# Substitutions in a minibinder for allophanate hydrolase

The starting design is a helical minibinder of 92 residues with no reliably predicted position on its target, allophanate hydrolase from Methylococcaceae. All structures and outcomes here come from computation, not from experiment.

Starting design: MSELLRMAKRFDRTVRRFDRRLDRQLAKGNKKFEFEFDYFMFESIQMLHLLKEAFKQNPDIPDAEEFLKLLEETRKIYESALERFLAYQERQ

Target: MDKSSTCTPFSLSPEMIQNNDSGWQQLRVGVSLRILFQDAHSAYSVGLIRYEPGASVPLHLHVGDEHIYVLSGSQKDERGLYPAGSYIYNPEGSQHSVSSEDGCTVLVHWHKPVQFIAD

The predicted pose of the binder on its target:
Amino acid sequence: MDKSSTCTPFSLSPEMIQNNDSGWQQLRVGVSLRILFQDAHSAYSVGLIRYEPGASVPLHLHVGDEHIYVLSGSQKDERGLYPAGSYIYNPEGSQHSVSSEDGCTVLVHWHKPVQFIAD
Amino acid sequence: MSELLRMAKRFDRTVRRFDRRLDRQLAKGNKKFEFEFDYFMFESIQMLHLLKEAFKQNPDIPDAEEFLKLLEETRKIYESALERFLAYQERQ
């Protein structure tokens, strides 16, 4: 991987985020991931996660820092309910399960991908 | 062999390993395997993105044709496995 390669600047409109195109990859029933940026050398990535109403993600370990900004709807974990505009910081070593009763879209920065846990 | 092709081959082996185990492990109700597959899915989405973007940035690798052919084959196997896993989850 060549770090000297130019990353082309881009922006995402709310319309583009709502567009159900081939950029969205299903992660599990009702949960989709759209990678926006993936660093080749540090495992660092930025992506969008979209939850359909009622969807959830099981307990997982943050093996690196995770920063979440809620763009629309609301997200819930064991610590509380986070409406649009919320910022969530999950430090390395922390764990949680996530659900979204009404659905949500969140922007996520991962220093490393999460690890799912058998309870 | 280019580093990109080497990475694609390693990814292909992982995808094929999960694909071969999937139906049997789900039929057994193996919860540990189900969690392993969840992690595999997340990593696979990231790896597919990484390989695609890395090739776009350096398409002149000496083994480009082999790389593209392998990546497409791997993607098809992954999507087939994913479809079966999601169908299983809906039945639960």
């Amino acid at each position: 991987m060549d770090k000297s390669s130019t990353c082309t600047p881009f922006s995402l409109s709310p319309e583009m985020i709502q567009n159900n195109d081939s950029g969205w990859q299903q992660l599990r029933v009702g949960v989709s991931l759209r990678i926006l940026f993936q660093d080749a050398h540090s495992a660092y990535s930025v992506g969008l996660i979209r939850y359909e109403p009622g969807a959830s993600v099981p307990l997982h370990l943050h093996v690196g820092d995770e920063h979440i900004y809620v763009l629309s709807g609301s997200q819930k974990d064991e610590r509380g309910l986070y409406p649009a505009g919320s910022y969530i910081y999950n430090p390395e070593g922390s764990q949680h399960s996530v659900s979204s009763e009404d659905g949500c879209t969140v922007l996520v920065h991962w220093h490393k991908p999460v690890q799912f846990i058998a309870d | 062999m280019s580093e990109l092709l080497r990475m694609a081959k390693r990814f292909d082996r992982t995808v094929r390993r999960f694909d071969r185990r999937l139906d049997r492990q789900l039929a057994k109700g193996n919860k540990k395997f189900e969690f392993e597959f969840d992690y595999f899915m997340f990593e696979s989405i990231q790896m597919l993105h990484l390989l695609k973007e890395a090739f776009k940035q350096n398409p002149d690798i000496p083994d480009a044709e082999e790389f593209l052919k392998l990546l497409e084959e791997t993607r098809k196997i992954y999507e087939s496995a994913l479809e079966r896993f999601l169908a299983y989850q809906e039945r639960q």

Each trial alters the working design, meaning the best binder so far, and is compared with it. Substituted residues always belong to the binder.

## His49Phe

Is a colleague justified in expecting His49Phe to weaken binding? No, predicted binding is stronger. The binder now settles into place, with Phe49 on helix 2 lying against the target's strand residues Ile35, Leu36, Phe37 and Gln38. A nonpolar ring probably suits this largely hydrophobic stretch better than histidine. The substitution is kept.

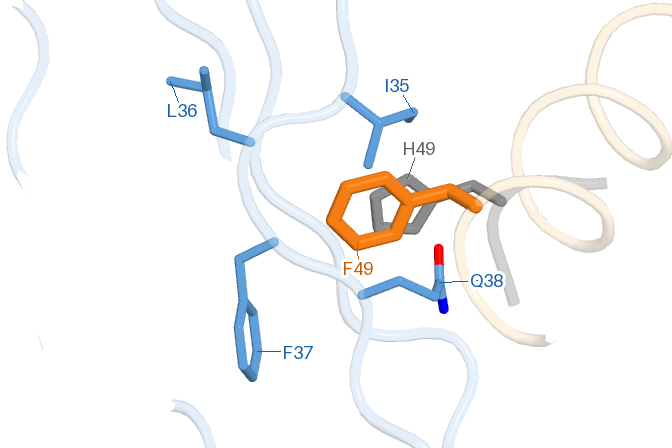
His49Phe, with the old side chain gray, the new one orange, and target Ile35, Leu36, Phe37 and Gln38 blue. Only one of the repeated predictions is pictured each time, with dashes for its possible hydrogen bonds; only those that persist from model to model count as bonds in the text.

## Leu86Asp

What is the binding consequence of Leu86Asp? Predicted binding is reduced. Leu86, on helix 3, rests against target Gln26 and Arg28, whereas the aspartate variant cannot be placed reliably. A short, charged group apparently cannot replace leucine's packing, even near an arginine. Leucine stays.

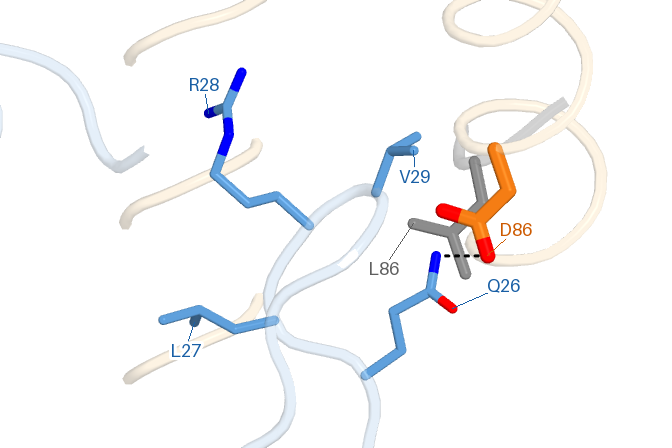
Leu86Asp beside target Gln26, Leu27, Arg28 and Val29.

## Phe35Ala

Is binding worse or better with Phe35Ala? Neither; the prediction is about the same. Phe35, on helix 2, touches target loop residues Ile117 and Ala118, while alanine finds no lasting partner. The binder shifts, trading contacts elsewhere, which may offset the loss. The substitution is set aside.

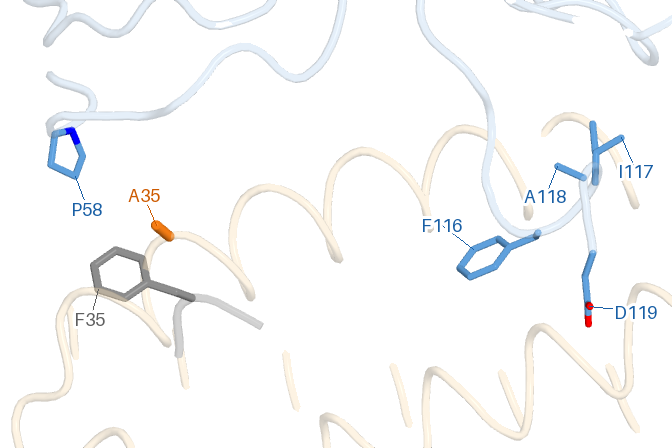
Phe35Ala near target Pro58 and Phe116 through Asp119.

## Met41Asn

How does Met41Asn affect the bound state? The modelled complex is greatly stabilised. Methionine on helix 2 simply leans on target Leu27, but asparagine hydrogen-bonds to the backbone of target Gln26 and Leu27. Its amide can both donate and accept hydrogen bonds, a likely match for exposed strand backbone. Binder Gln89 also gains a bond to the backbone of target Val29. Asn41 joins the working design.

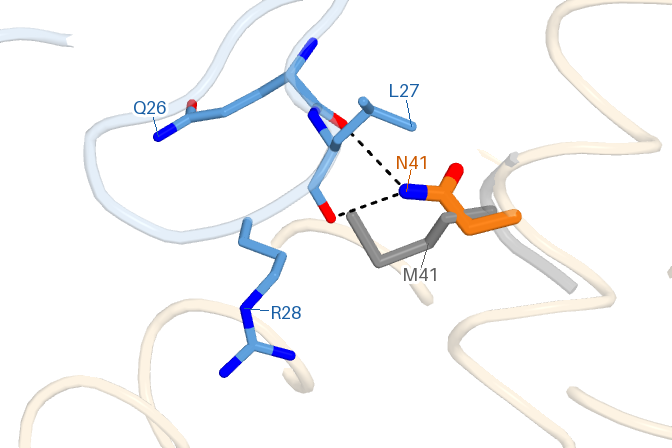
Met41Asn beside target Gln26, Leu27 and Arg28.

## Gln46Lys and Leu82Arg

Does the binder attach better after Gln46Lys and Leu82Arg together? Yes, it is predicted to. On helix 2, Lys46 gives up glutamine's hydrogen bonds to target Gln38 and Ser45 and lies against Ile35 and Gln38. On helix 3, Leu82 only grazes target Gln26, whereas the longer, polar arginine meets Gln25 and hydrogen-bonds to it. The binder also gains packing elsewhere. Both substitutions are kept, though neither can be credited alone.

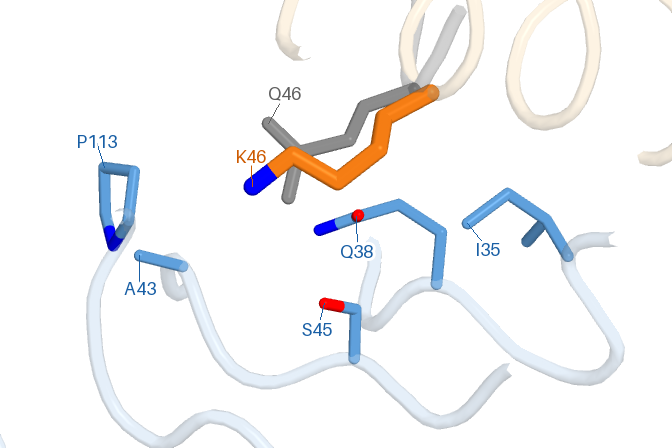
Gln46Lys among target Ile35, Gln38, Ala43, Ser45 and Pro113.

## Phe42Met

Should Phe42Met be a priority when choosing binders to make? Yes, expected binding rises. Phe42, on helix 2, contacts target Leu27, Leu33, Trp110 and Pro113. Methionine retains only Leu27 and Trp110, while binder Lys46 gains contact with target Ser45. A flexible chain may fit this hydrophobic patch more comfortably, although the contacts alone do not explain the gain. Met42 is carried forward.

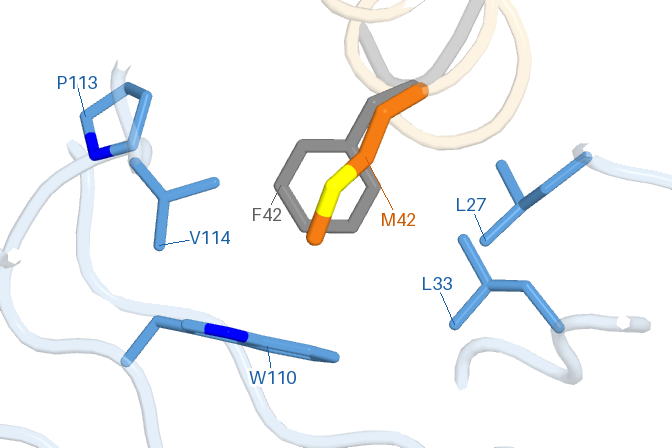
Phe42Met among target Leu27, Leu33, Trp110 and Pro113.

## Phe35Ala in a new context

Is it true that Phe35Ala makes the current working design bind more poorly? No, it is predicted to bind more strongly. Phenylalanine here touches target Pro58, Phe116, Ile117 and Ala118, and alanine still reaches Phe116 and Ala118. The intervening substitutions may seat the helix so that a small residue fits this loop better, which would explain why the earlier trial is neutral. Ala35 is adopted.

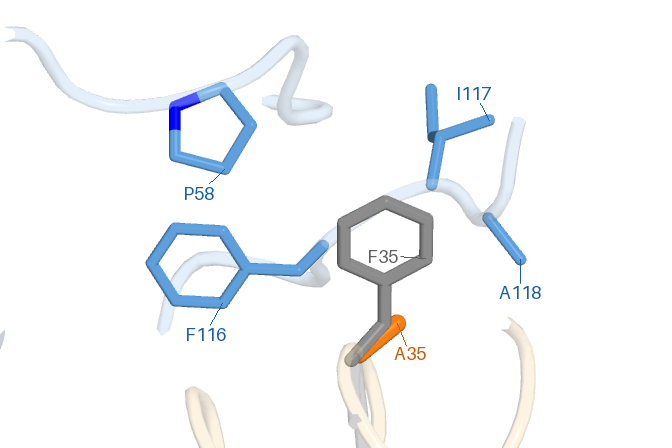
Phe35Ala near target Pro58, Phe116, Ile117 and Ala118.

## Gln57Thr

What does Gln57Thr mean for binding? Computed binding is essentially unaltered. On helix 2, glutamine's hydrogen bond to target Thr8 gives way to threonine's bond to the backbone of target Ser5, plausibly an even trade. Gln57 stays.

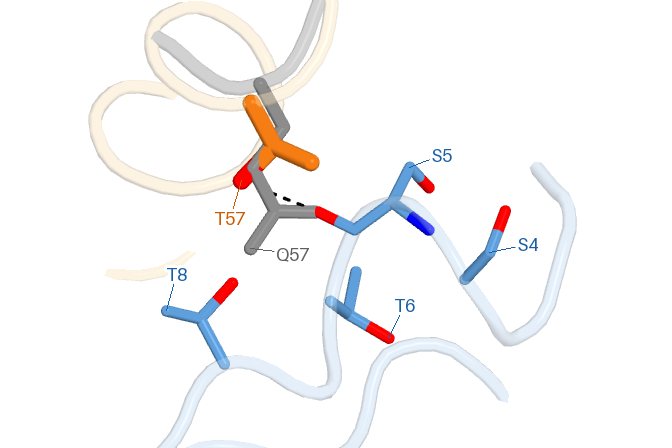
Gln57Thr beside target Ser4, Ser5, Thr6 and Thr8.

## Met1Glu

Is binding worse or better with Met1Glu? Neither, according to the prediction. Both side chains, at the binder's N-terminal loop, lack persistent contact with the target, so the added charge probably has little to act on. Methionine remains.

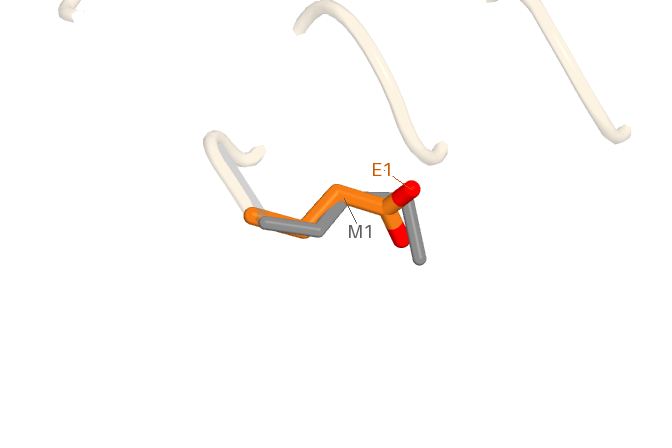
Met1Glu, with no target residue near enough to draw.

## Asn41Val

How would you characterise the impact of Asn41Val on the bound state? The modelled complex is strongly destabilised. Valine touches target Leu27, but its side chain cannot hydrogen-bond to the backbone there. Binder Ala35 and Asp38 also lose contact with target Phe116. Since both methionine and valine fall far short of asparagine, polar bonding seems to matter more than size. Asn41 is retained.

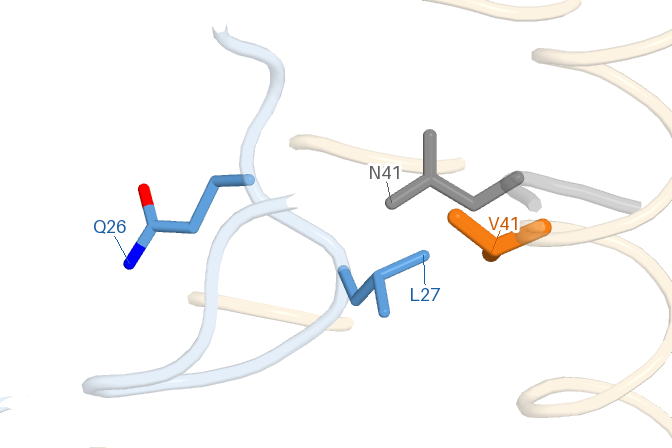
Asn41Val beside target Gln26 and Leu27.

## Gln89Trp

Could you say whether the binder attaches better after Gln89Trp? No, it is predicted to attach about as before. Tryptophan on helix 3 preserves contact with target Arg28 but drops the backbone bond to Val29. Its broad ring may compensate. The working design keeps glutamine.

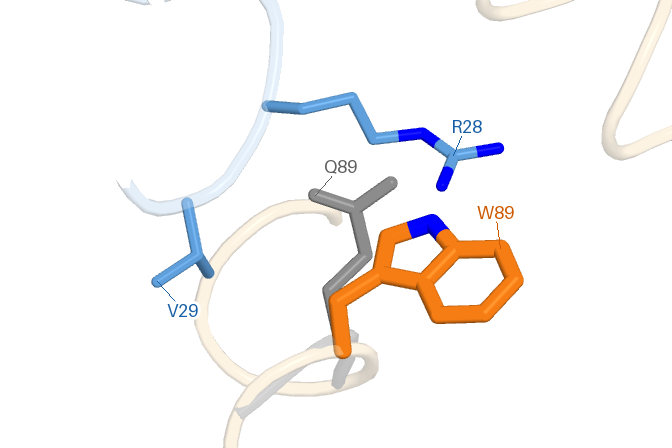
Gln89Trp beside target Arg28 and Val29.

## Tyr39Ile

Does Tyr39Ile deserve priority? No, expected binding falls. Tyrosine on helix 2 rests on target Pro113, whereas isoleucine meets Gln115 instead, and binder Glu90 loses contact with target Val29. Aromatic rings often stack well on proline, so losing that pairing may be the cost. Tyr39 stays.

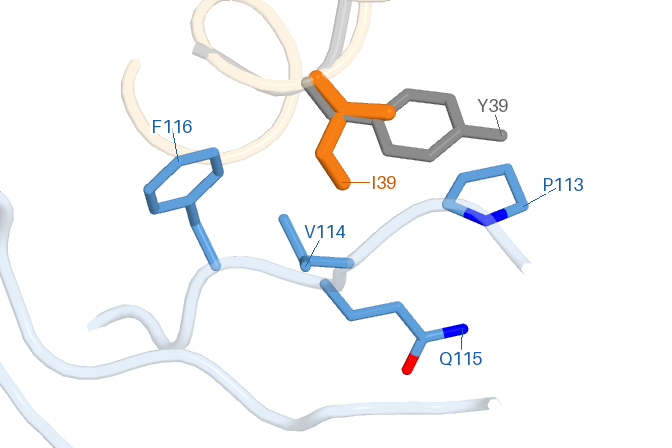
Tyr39Ile near target Pro113, Val114, Gln115 and Phe116.

## Phe49Tyr

Does Phe49Tyr weaken binding, as a colleague suspects? No, predicted binding is comparable. Tyrosine covers the same target stretch, Ile35 through Gln38, and adds a hydrogen bond to the Leu36 backbone. The cost of stripping water from its hydroxyl may cancel that benefit. Phe49 remains.

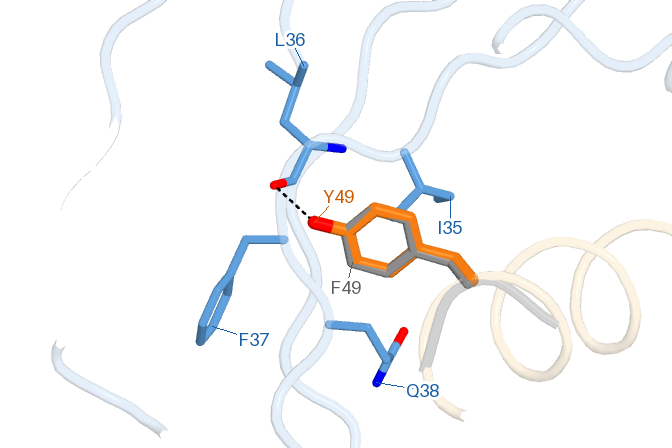
Phe49Tyr against target Ile35, Leu36, Phe37 and Gln38.

## Leu86Ala

How would you summarise the effect of Leu86Ala? Computed binding is reduced. Leucine spans target Gln26, Arg28 and Val29, while alanine merely brushes Gln26 and Val29. Binder Arg82 also moves its hydrogen bond from target Gln25 to Gln26. Together with the aspartate trial, this suggests a need for nonpolar bulk, and Leu86 is kept.

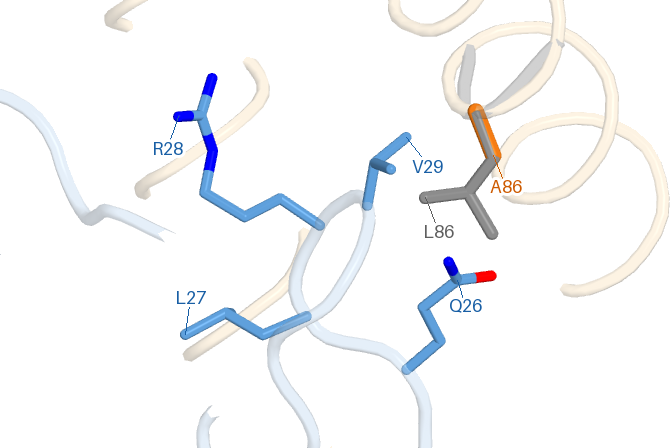
Leu86Ala beside target Gln26, Leu27, Arg28 and Val29.

## Lys52Glu and Arg82Lys

Is binding worse or better with Lys52Glu plus Arg82Lys? Neither; the prediction hardly moves. Position 52, on helix 2, has no stable target partner with either charge. Lys82 preserves arginine's hydrogen bond to target Gln25, suggesting that either long donor serves. Neither substitution is adopted.

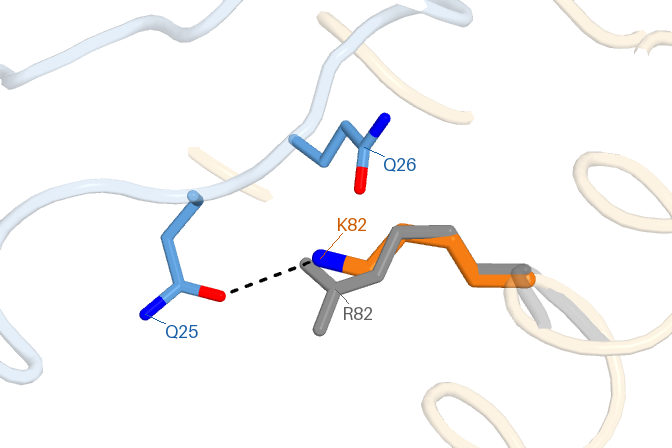
Arg82Lys beside target Gln25 and Gln26.

## Glu90Arg

What impact does Glu90Arg have on the bound state? Its predicted stability is about unchanged. Both side chains reach from helix 3 to target Val29, probably through their nonpolar stems, making charge unimportant here. Glu90 stays.

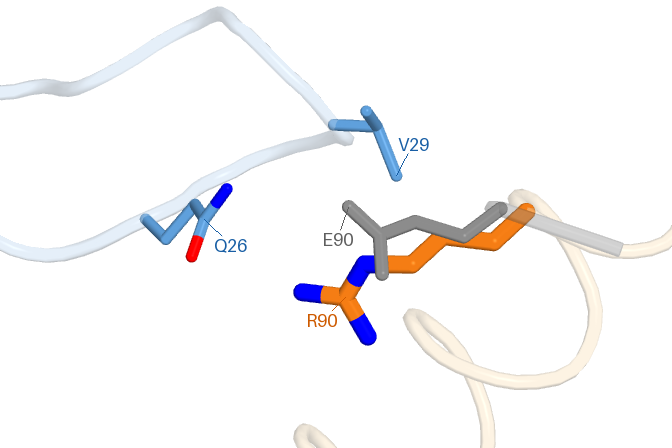
Glu90Arg near target Gln26 and Val29.

## The resulting design

The best design overall carries Phe35Ala, Met41Asn, Phe42Met, Gln46Lys, His49Phe and Leu82Arg. It is predicted to bind far better than the start, with a confidently modelled interface.

Final design: MSELLRMAKRFDRTVRRFDRRLDRQLAKGNKKFEAEFDYFNMESIKMLFLLKEAFKQNPDIPDAEEFLKLLEETRKIYESARERFLAYQERQ

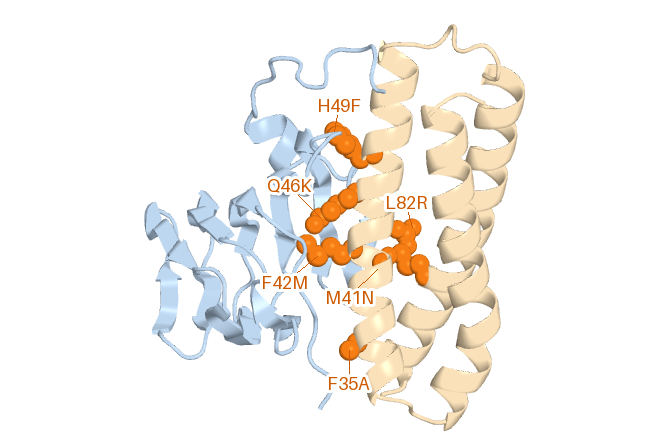
The final complex, with the target pale blue, the binder pale orange and side chains differing from the start as orange spheres.

## What this target wants

The predictions favor an interface carried by binder helices 2 and 3. The strongest preference is for asparagine at 41, bonding to the backbone of target Gln26 and Leu27. Around it, they favor phenylalanine or tyrosine at 49, flexible methionine at 42, tyrosine at 39 and leucine at 86. Lysine at 46 and arginine at 82 help as a pair, and small alanine at 35 helps once the other substitutions are present.

They argue against nonpolar replacements at 41, short or acidic residues at 86, isoleucine at 39 and histidine at 49. The substitutions tried at binder positions 1, 52, 57, 89 and 90 make little predicted difference.